The target was a BLUF domain-containing protein from Pseudomonadota.

Target sequence: MLSRILYTSRSLCSTSEALALLDHARVANARHDVTGALYLADGRFLQCLEGADEVIGRLLERIRDDPRHCECQVLDRRSISRRVYDGWAMAWLPASPSAALMMKTIVAQTMPSTGPDPRAIGAFFYAMAQTGECE

Starting nanobody, numbered sequentially along the chain: EVQLVESGGGLVQPGGSLRLSCAASGYTVSVARTGWYRQAPGKGREFVAAIIFGGRTEYADSVKGRFTISRDNSKNTVYLQMNSLRAEDTAVYYCAARLEYYDDDLYWGQGTQVTVSS

Predicted structure:
């Protein structure tokens, strides 16, 4: 059974450290048959990870203790029938003008008490996968 | 390919010092957890020390105050300075790395022998 998590956190990394983190994630994800994407803008990570449900469960147990970020918020965890980021151990999503505009729209519609709508974040990742801008 | 190559082991008298090096390739030590484990004859591997993101260090109780872990990010290398060595420090010392906190497996070096004997 496949699962997907969406989560956000505040980055404690410099730009060069975030790029090294990306490389490490690609290695680890390939070992565990995990796919996904990473977006970093305005000091916040936004991530989508897909894999076997038991693997995703172990990831969730460890994500909050990772010293490279803080203020971790799991936005969504659900069963999926198909990967959006198949073939990507970890896609890098550039903070392009189109990505920034989509994120600005999501933030503008976000209630402070509830955080961003998981459906909107899921749509963001789906749209980014279709752009051909993944790195 | 992740590779860890240890050096600096040897024979030393009690009270002496050694400095171990772990030259890492295929990952960036400054954003990972890299450290040292040791295995004495007939025993399992035990944690010795680690250095992680932000330069924070962790030590086993048995080595605190005697061992110091450090790194040189420009050389992608981690060091273990071992002072006030005792016979019970005799072991094969392994460099080990965890690249992601959710990764269950460590990457291991081949090990370097440290022998403390009078």

All structures and outcomes below came from computation and remain unverified by experiment.

The first design combined D104N and D105L in the binder's CDR3. D104 had formed salt bridges with target R58 and R62, and D105 with target R31. Note that the pair was expected to weaken the complex. No reliable pose emerged. Removing negative charge opposite these arginines was the likely cost, though neither mutation could be blamed individually.

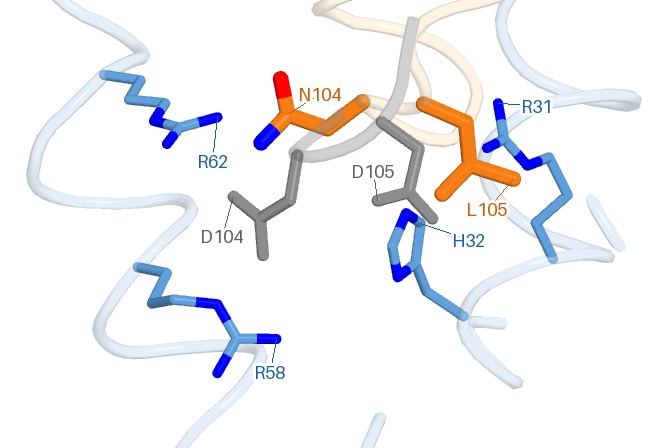
D104N and D105L overlaid on the earlier pose near target R31, R58 and R62, with old side chains gray, new ones orange and target residues blue. These views use one predicted model apiece and draw its polar contacts as dashes; the description keeps to bonds found in a majority of the models.

E100V replaced a CDR3 glutamate that lay against target H24, A25 and A28, hydrogen bonded to the A25 backbone and paired with R68, despite the like charge of D66 nearby. Introduced into the current lead, it produced a predicted loss in binding, and its placement was uncertain. Valine gave up the polar contacts, and its branched side chain may have fitted poorly against the helix.

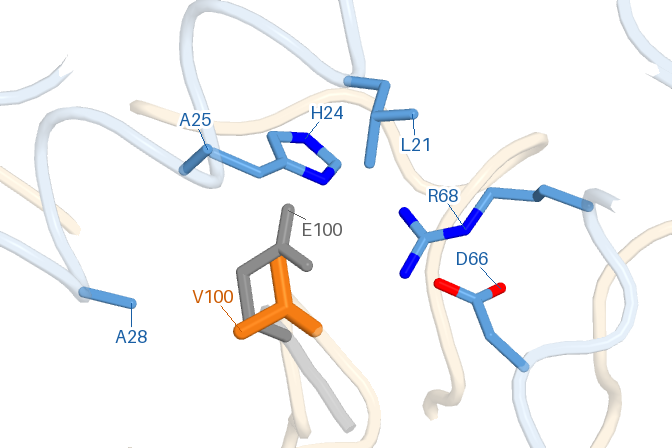
E100V beside target H24, A25, A28 and R68.

D104Y put an aromatic ring in place of the aspartate that paired with target R58 and R62. With this mutation, the model suggested, the binder might well hold the target less avidly. It found no convincing pose. A bulky, neutral residue was probably a poor substitute for a compact acid among arginines.

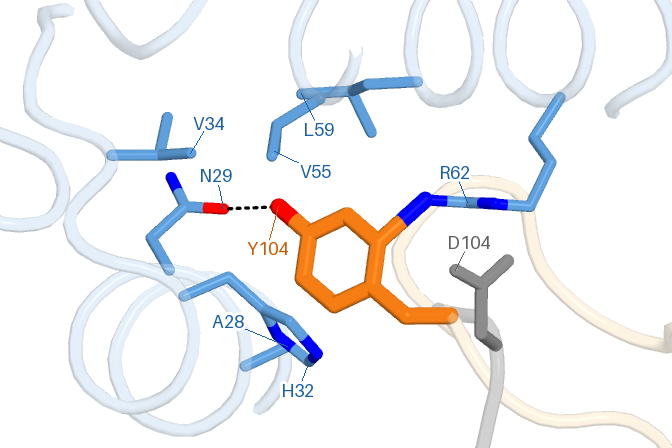
D104Y with target H32, L59 and R62.

I52L altered a CDR2 residue that only grazed target P67. The binder bearing it was predicted to stick less well than the current lead and could not be placed reliably. So slight a contact did not explain the loss; isoleucine may have helped shape the loop.

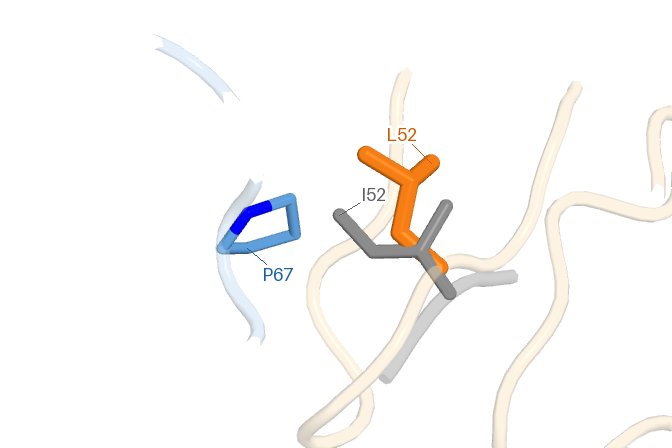
I52L next to target P67.

Y102F removed the hydroxyl from a CDR3 tyrosine that hydrogen bonded to target N29 and rested on L59 and R62. This mutation was expected to weaken the complex, and the pose became uncertain. Because the ring was retained, the result suggested that the bond to N29 mattered.

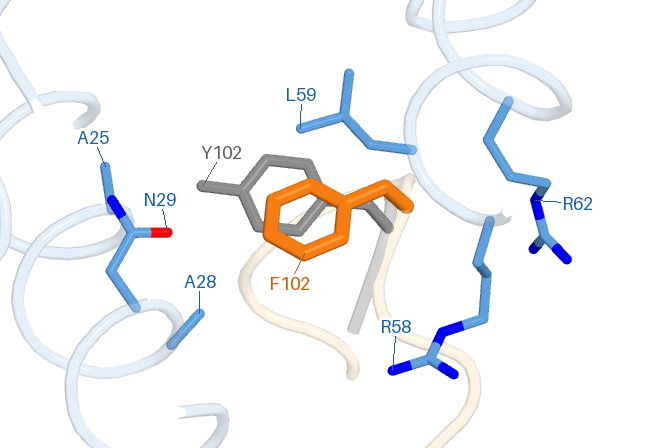
Y102F among target N29, L59 and R62.

I52M and F53I were made together in CDR2. While I52 merely brushed target P67, F53 nestled among L12, C13, E17, P67 and R68. In the current lead, the pair produced a computed loss in binding, with no dependable pose. Isoleucine perhaps covered this patch less well than a flat ring, but I52M could also have contributed.

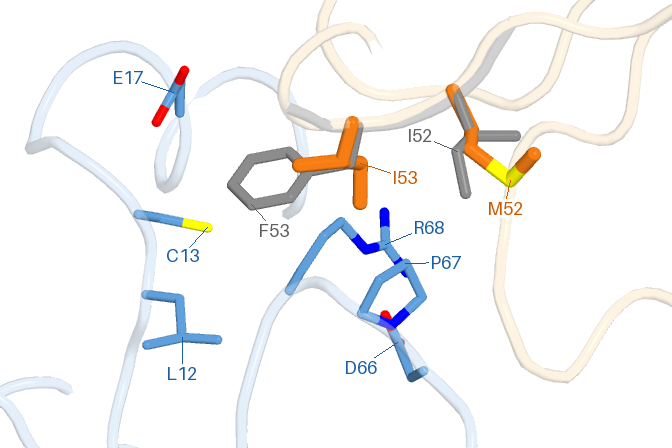
I52M and F53I overlaid on the earlier pose, with target L12, C13, E17, P67 and R68.

The next design joined Y27F in CDR1 to I52L. Y27 had leaned on target H24, and I52 had lightly touched P67. With both mutations, the modelled binder seemed likely to bind less avidly, and its position was unresolved. I52L had already been unfavorable alone, so little could be learned about Y27F.

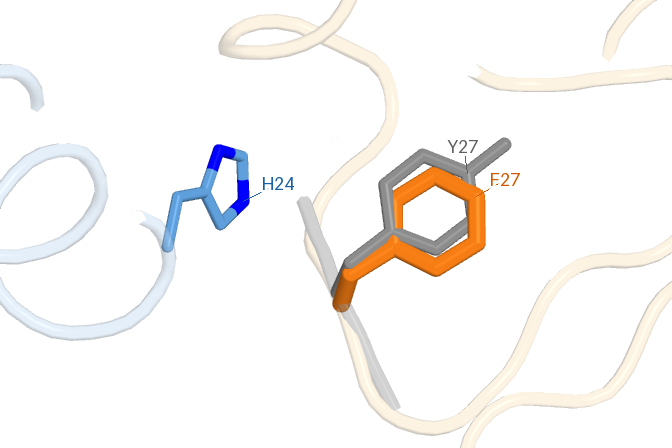
Y27F overlaid on the earlier pose beside target H24.

F53Y added a hydroxyl to the ring lying among target L12, C13, E17, P67 and R68. This binder was predicted to stick less well than the current lead. No trustworthy pose was obtained, but the patch may have lacked room or a bonding partner for the hydroxyl.

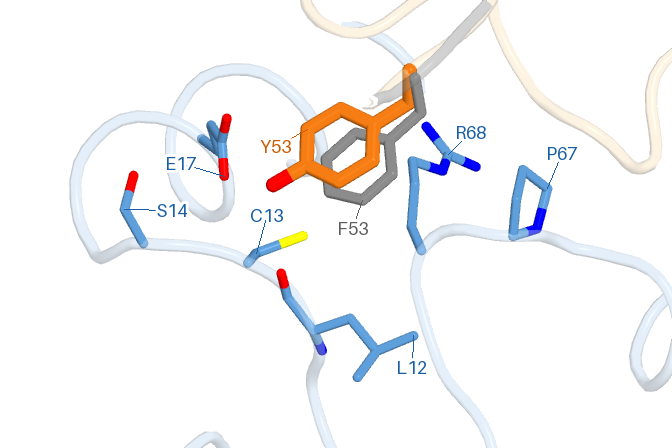
F53Y overlaid on the earlier pose, with target L12, C13, E17, P67 and R68.

E100D and Y101H changed neighbors in CDR3. E100 had reached target H24, A25, A28 and R68; Y101 had lain against D66, P67 and R68, its backbone bonding to R62. Together they were expected to weaken the complex, and no clear binding arrangement appeared. The shorter acid might have kept the repulsion from D66 while reaching R68 less easily, although histidine's share was unknown.

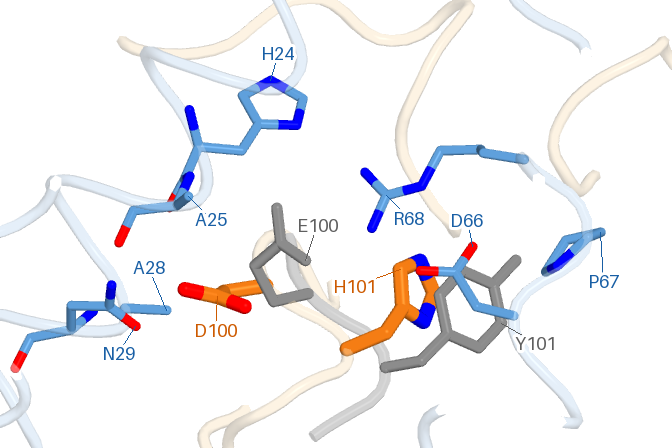
E100D and Y101H overlaid on the earlier pose, with target H24, A25, D66, P67 and R68.

L99V and E100G shrank adjacent CDR3 side chains. L99 had contacted target H24 and V27, with a backbone hydrogen bond to H24, while E100 lay between the H24 helix and R68. Introduced into the current lead, they produced a large predicted gain in binding, and this design became the lead.

The pose shifted. V99 still rested on target H24, which G100 hardly touched. Binder V31 gained contact with target L21, and binder Y101 packed against target L59 and R62, while binder Y27 and T28 lost their contacts with target H24 and A20. Less bulk, glycine's flexibility and removal of an acid near target D66 plausibly let the loop settle differently, outweighing the lost salt bridge. Neither mutation was tested alone.

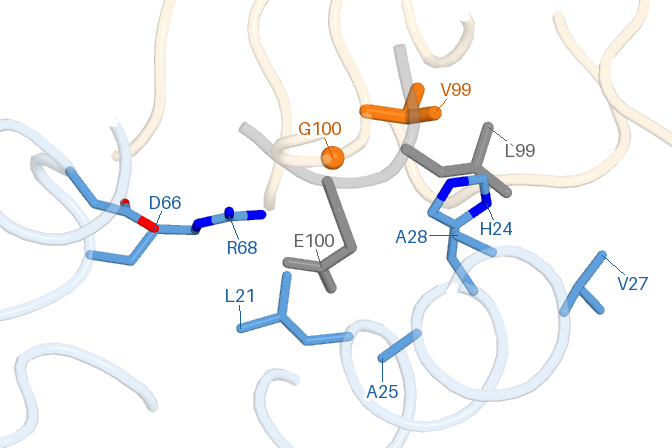
L99V and E100G with target L21, H24, V27, D66 and R68.

Y101N replaced a tyrosine that now touched target L59, R62, I63 and D66, hydrogen bonding to D66 and, through its backbone, to R62. With asparagine, the binder was predicted to bind more avidly, and the mutation was carried forward. N101 gave up L59 and the backbone bond but kept the other contacts, including the bond to D66. Binder V31 gained contact with target A20, and the binder's V99 backbone bonded to target R68. A smaller hydrogen-bond donor apparently allowed a better fit nearby.

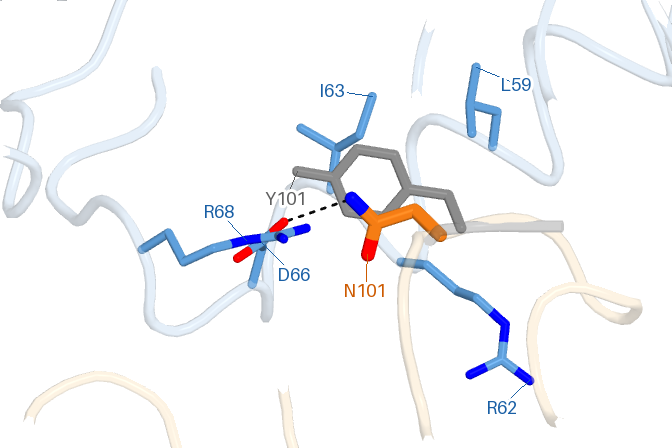
Y101N with target L59, R62, I63 and D66.

Y107F removed the hydroxyl from a CDR3 ring that, in the shifted pose, rested on target H24. The binder bearing it was predicted to stick about as well as the current lead, which was retained. Phenylalanine made the same contact, so the hydroxyl seemed dispensable.

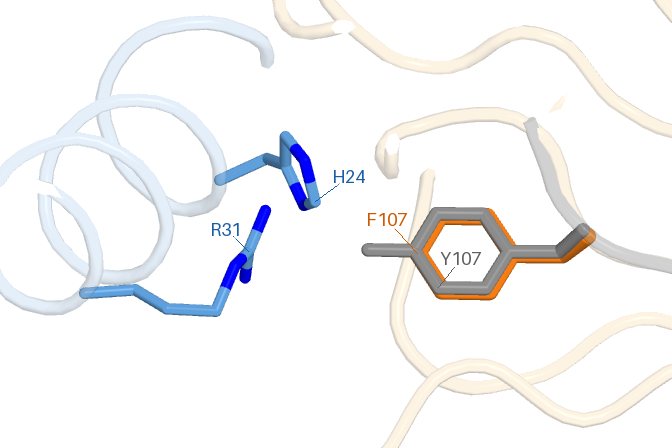
Y107F near target H24 and R31.

N101F was then combined with Y107F. N101 had fitted against target R62, I63 and D66, hydrogen bonding to D66, and Y107 had lain on H24. Note that this design was expected to weaken the complex greatly; it had no reliable pose. Since Y107F alone had changed little, N101F was the probable cause. Unlike tyrosine or asparagine, phenylalanine could not donate a side-chain hydrogen bond to D66.

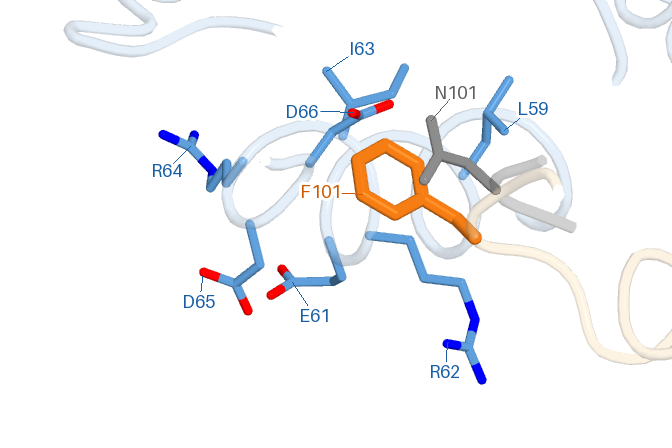
N101F overlaid on the earlier pose, with target R62, I63 and D66.

N101T offered another small polar residue at the position bonded to target D66. Introduced into the current lead, it produced a steep computed loss in binding and left the pose in doubt. Polarity was evidently not enough: threonine's short, branched side chain may have held its hydroxyl out of reach of D66.

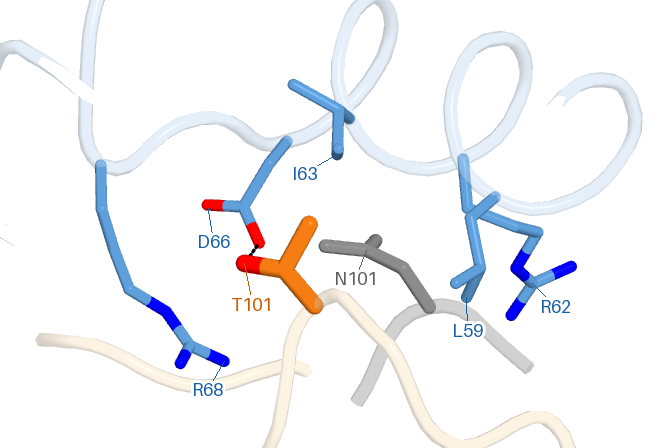
N101T beside target R62, I63 and D66.

F53G and V99T changed CDR2 and CDR3 together. F53 had covered target L12, C13, E17 and R68, while V99 touched H24 and bonded through its backbone to R68. With these mutations, the binder was expected to bind far less avidly. G53 made no lasting contact, and T99 only skimmed H24 and R68. Binder D105 and Y107 lost target H24; binder Y27 and T28 regained it, and I52 settled on target P67, without compensating. Losing the ring was probably costly, though V99T may have shared responsibility.

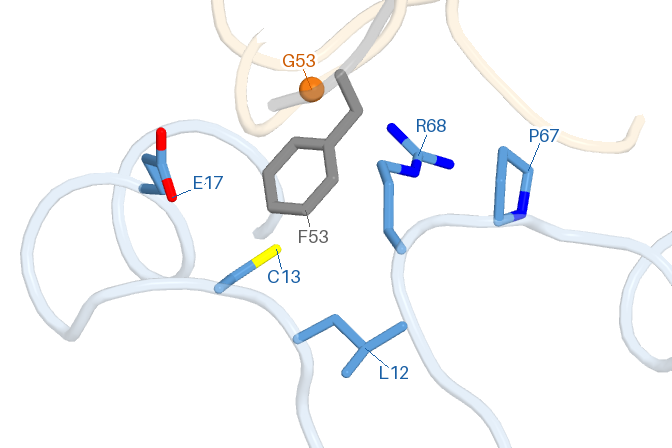
F53G with target L12, C13, E17 and R68.

V99T was next paired with Y102M. V99 had engaged target H24 and R68, and Y102 had sat among A28, N29, H32 and L59, hydrogen bonding to N29. This binder was predicted to stick much less well than the current lead and could not be positioned with confidence. Methionine lacked both ring and hydroxyl, and threonine made a nonpolar contact more polar; either could have hurt.

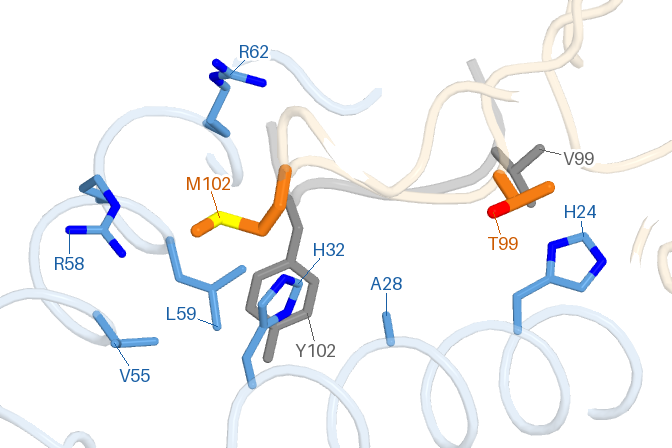
V99T and Y102M with target H24, A28, H32 and L59.

R98Y and D104Q each removed a CDR3 charge. R98 had been close to the like-charged target R62, and D104 now paired with target R31 and hydrogen bonded to H32. The combination was expected to weaken the complex severely, and no credible pose resulted. Any relief of repulsion was perhaps outweighed by the lost salt bridge or by tyrosine disturbing the loop.

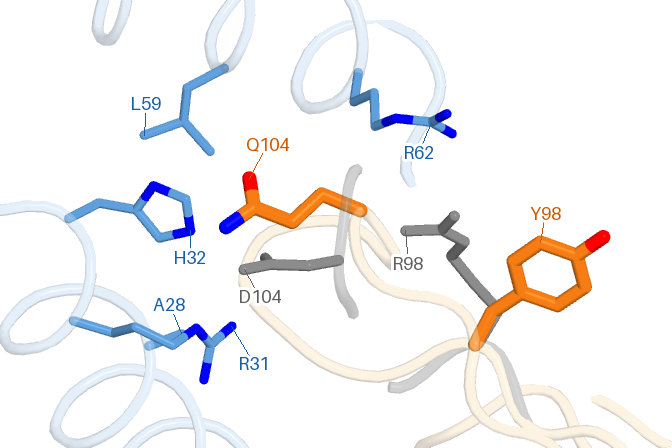
R98Y and D104Q overlaid on the earlier pose, with target R31, H32 and R62.

D105N neutralized an aspartate that paired with target R31 and both touched and hydrogen bonded to H24. In the current lead, it produced a large predicted loss in binding. N105 only brushed H24, A28 and R31, although binder Y102 gained contact with target V34. As the side chain's shape hardly changed, the negative charge was probably what mattered.

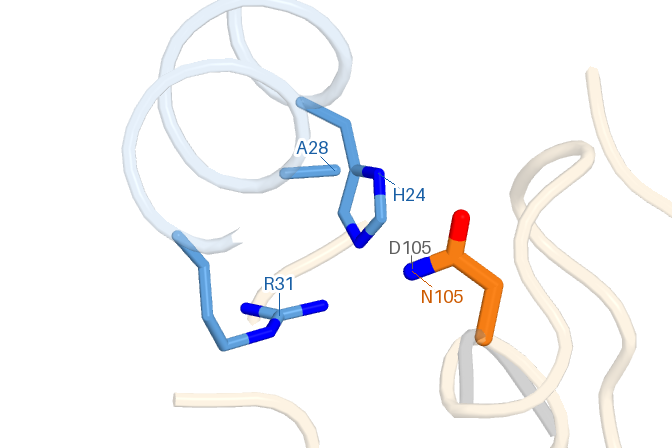
D105N beside target H24, A28 and R31.

The best design overall carried L99V, E100G and Y101N. It was predicted to bind far better than the starting nanobody, with moderate confidence in its interface.

Final sequence: EVQLVESGGGLVQPGGSLRLSCAASGYTVSVARTGWYRQAPGKGREFVAAIIFGGRTEYADSVKGRFTISRDNSKNTVYLQMNSLRAEDTAVYYCAARVGNYDDDLYWGQGTQVTVSS

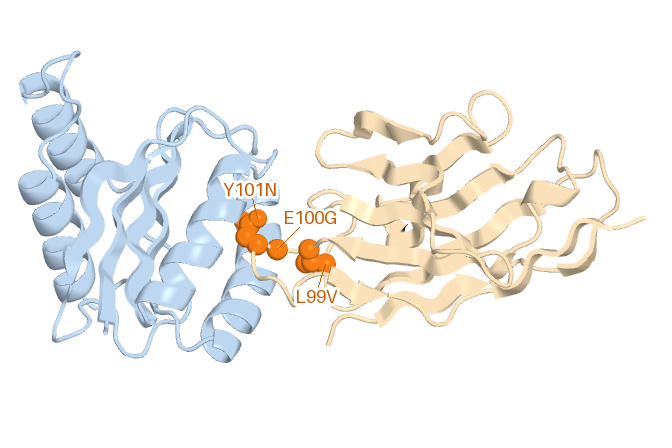
The final complex, with the target pale blue, the binder pale orange and the mutated side chains as orange spheres.

For this target, the predictions favored a binder whose CDR3 carried most of the interface, with acids facing the target's arginines: D103 opposite R62, D104 opposite R31 and H32, and D105 opposite R31 and H24. The evidence for charge was clearest at 105, and position 103 was never varied. They also favored compact valine and glycine together at binder positions 99 and 100, asparagine at 101 to bond with target D66, and tyrosine at 102 to bond with target N29. Either tyrosine or phenylalanine served at 107 against target H24.

Outside CDR3, the predictions favored isoleucine at binder position 52 and phenylalanine at 53, the latter covering target L12, C13, E17 and R68, while binder V31 sat on target E17, A20 and L21. They argued against neutralizing the binder's D104 or D105, placing valine at 100 or threonine or phenylalanine at 101, removing the hydroxyl at 102, and adding one at 53.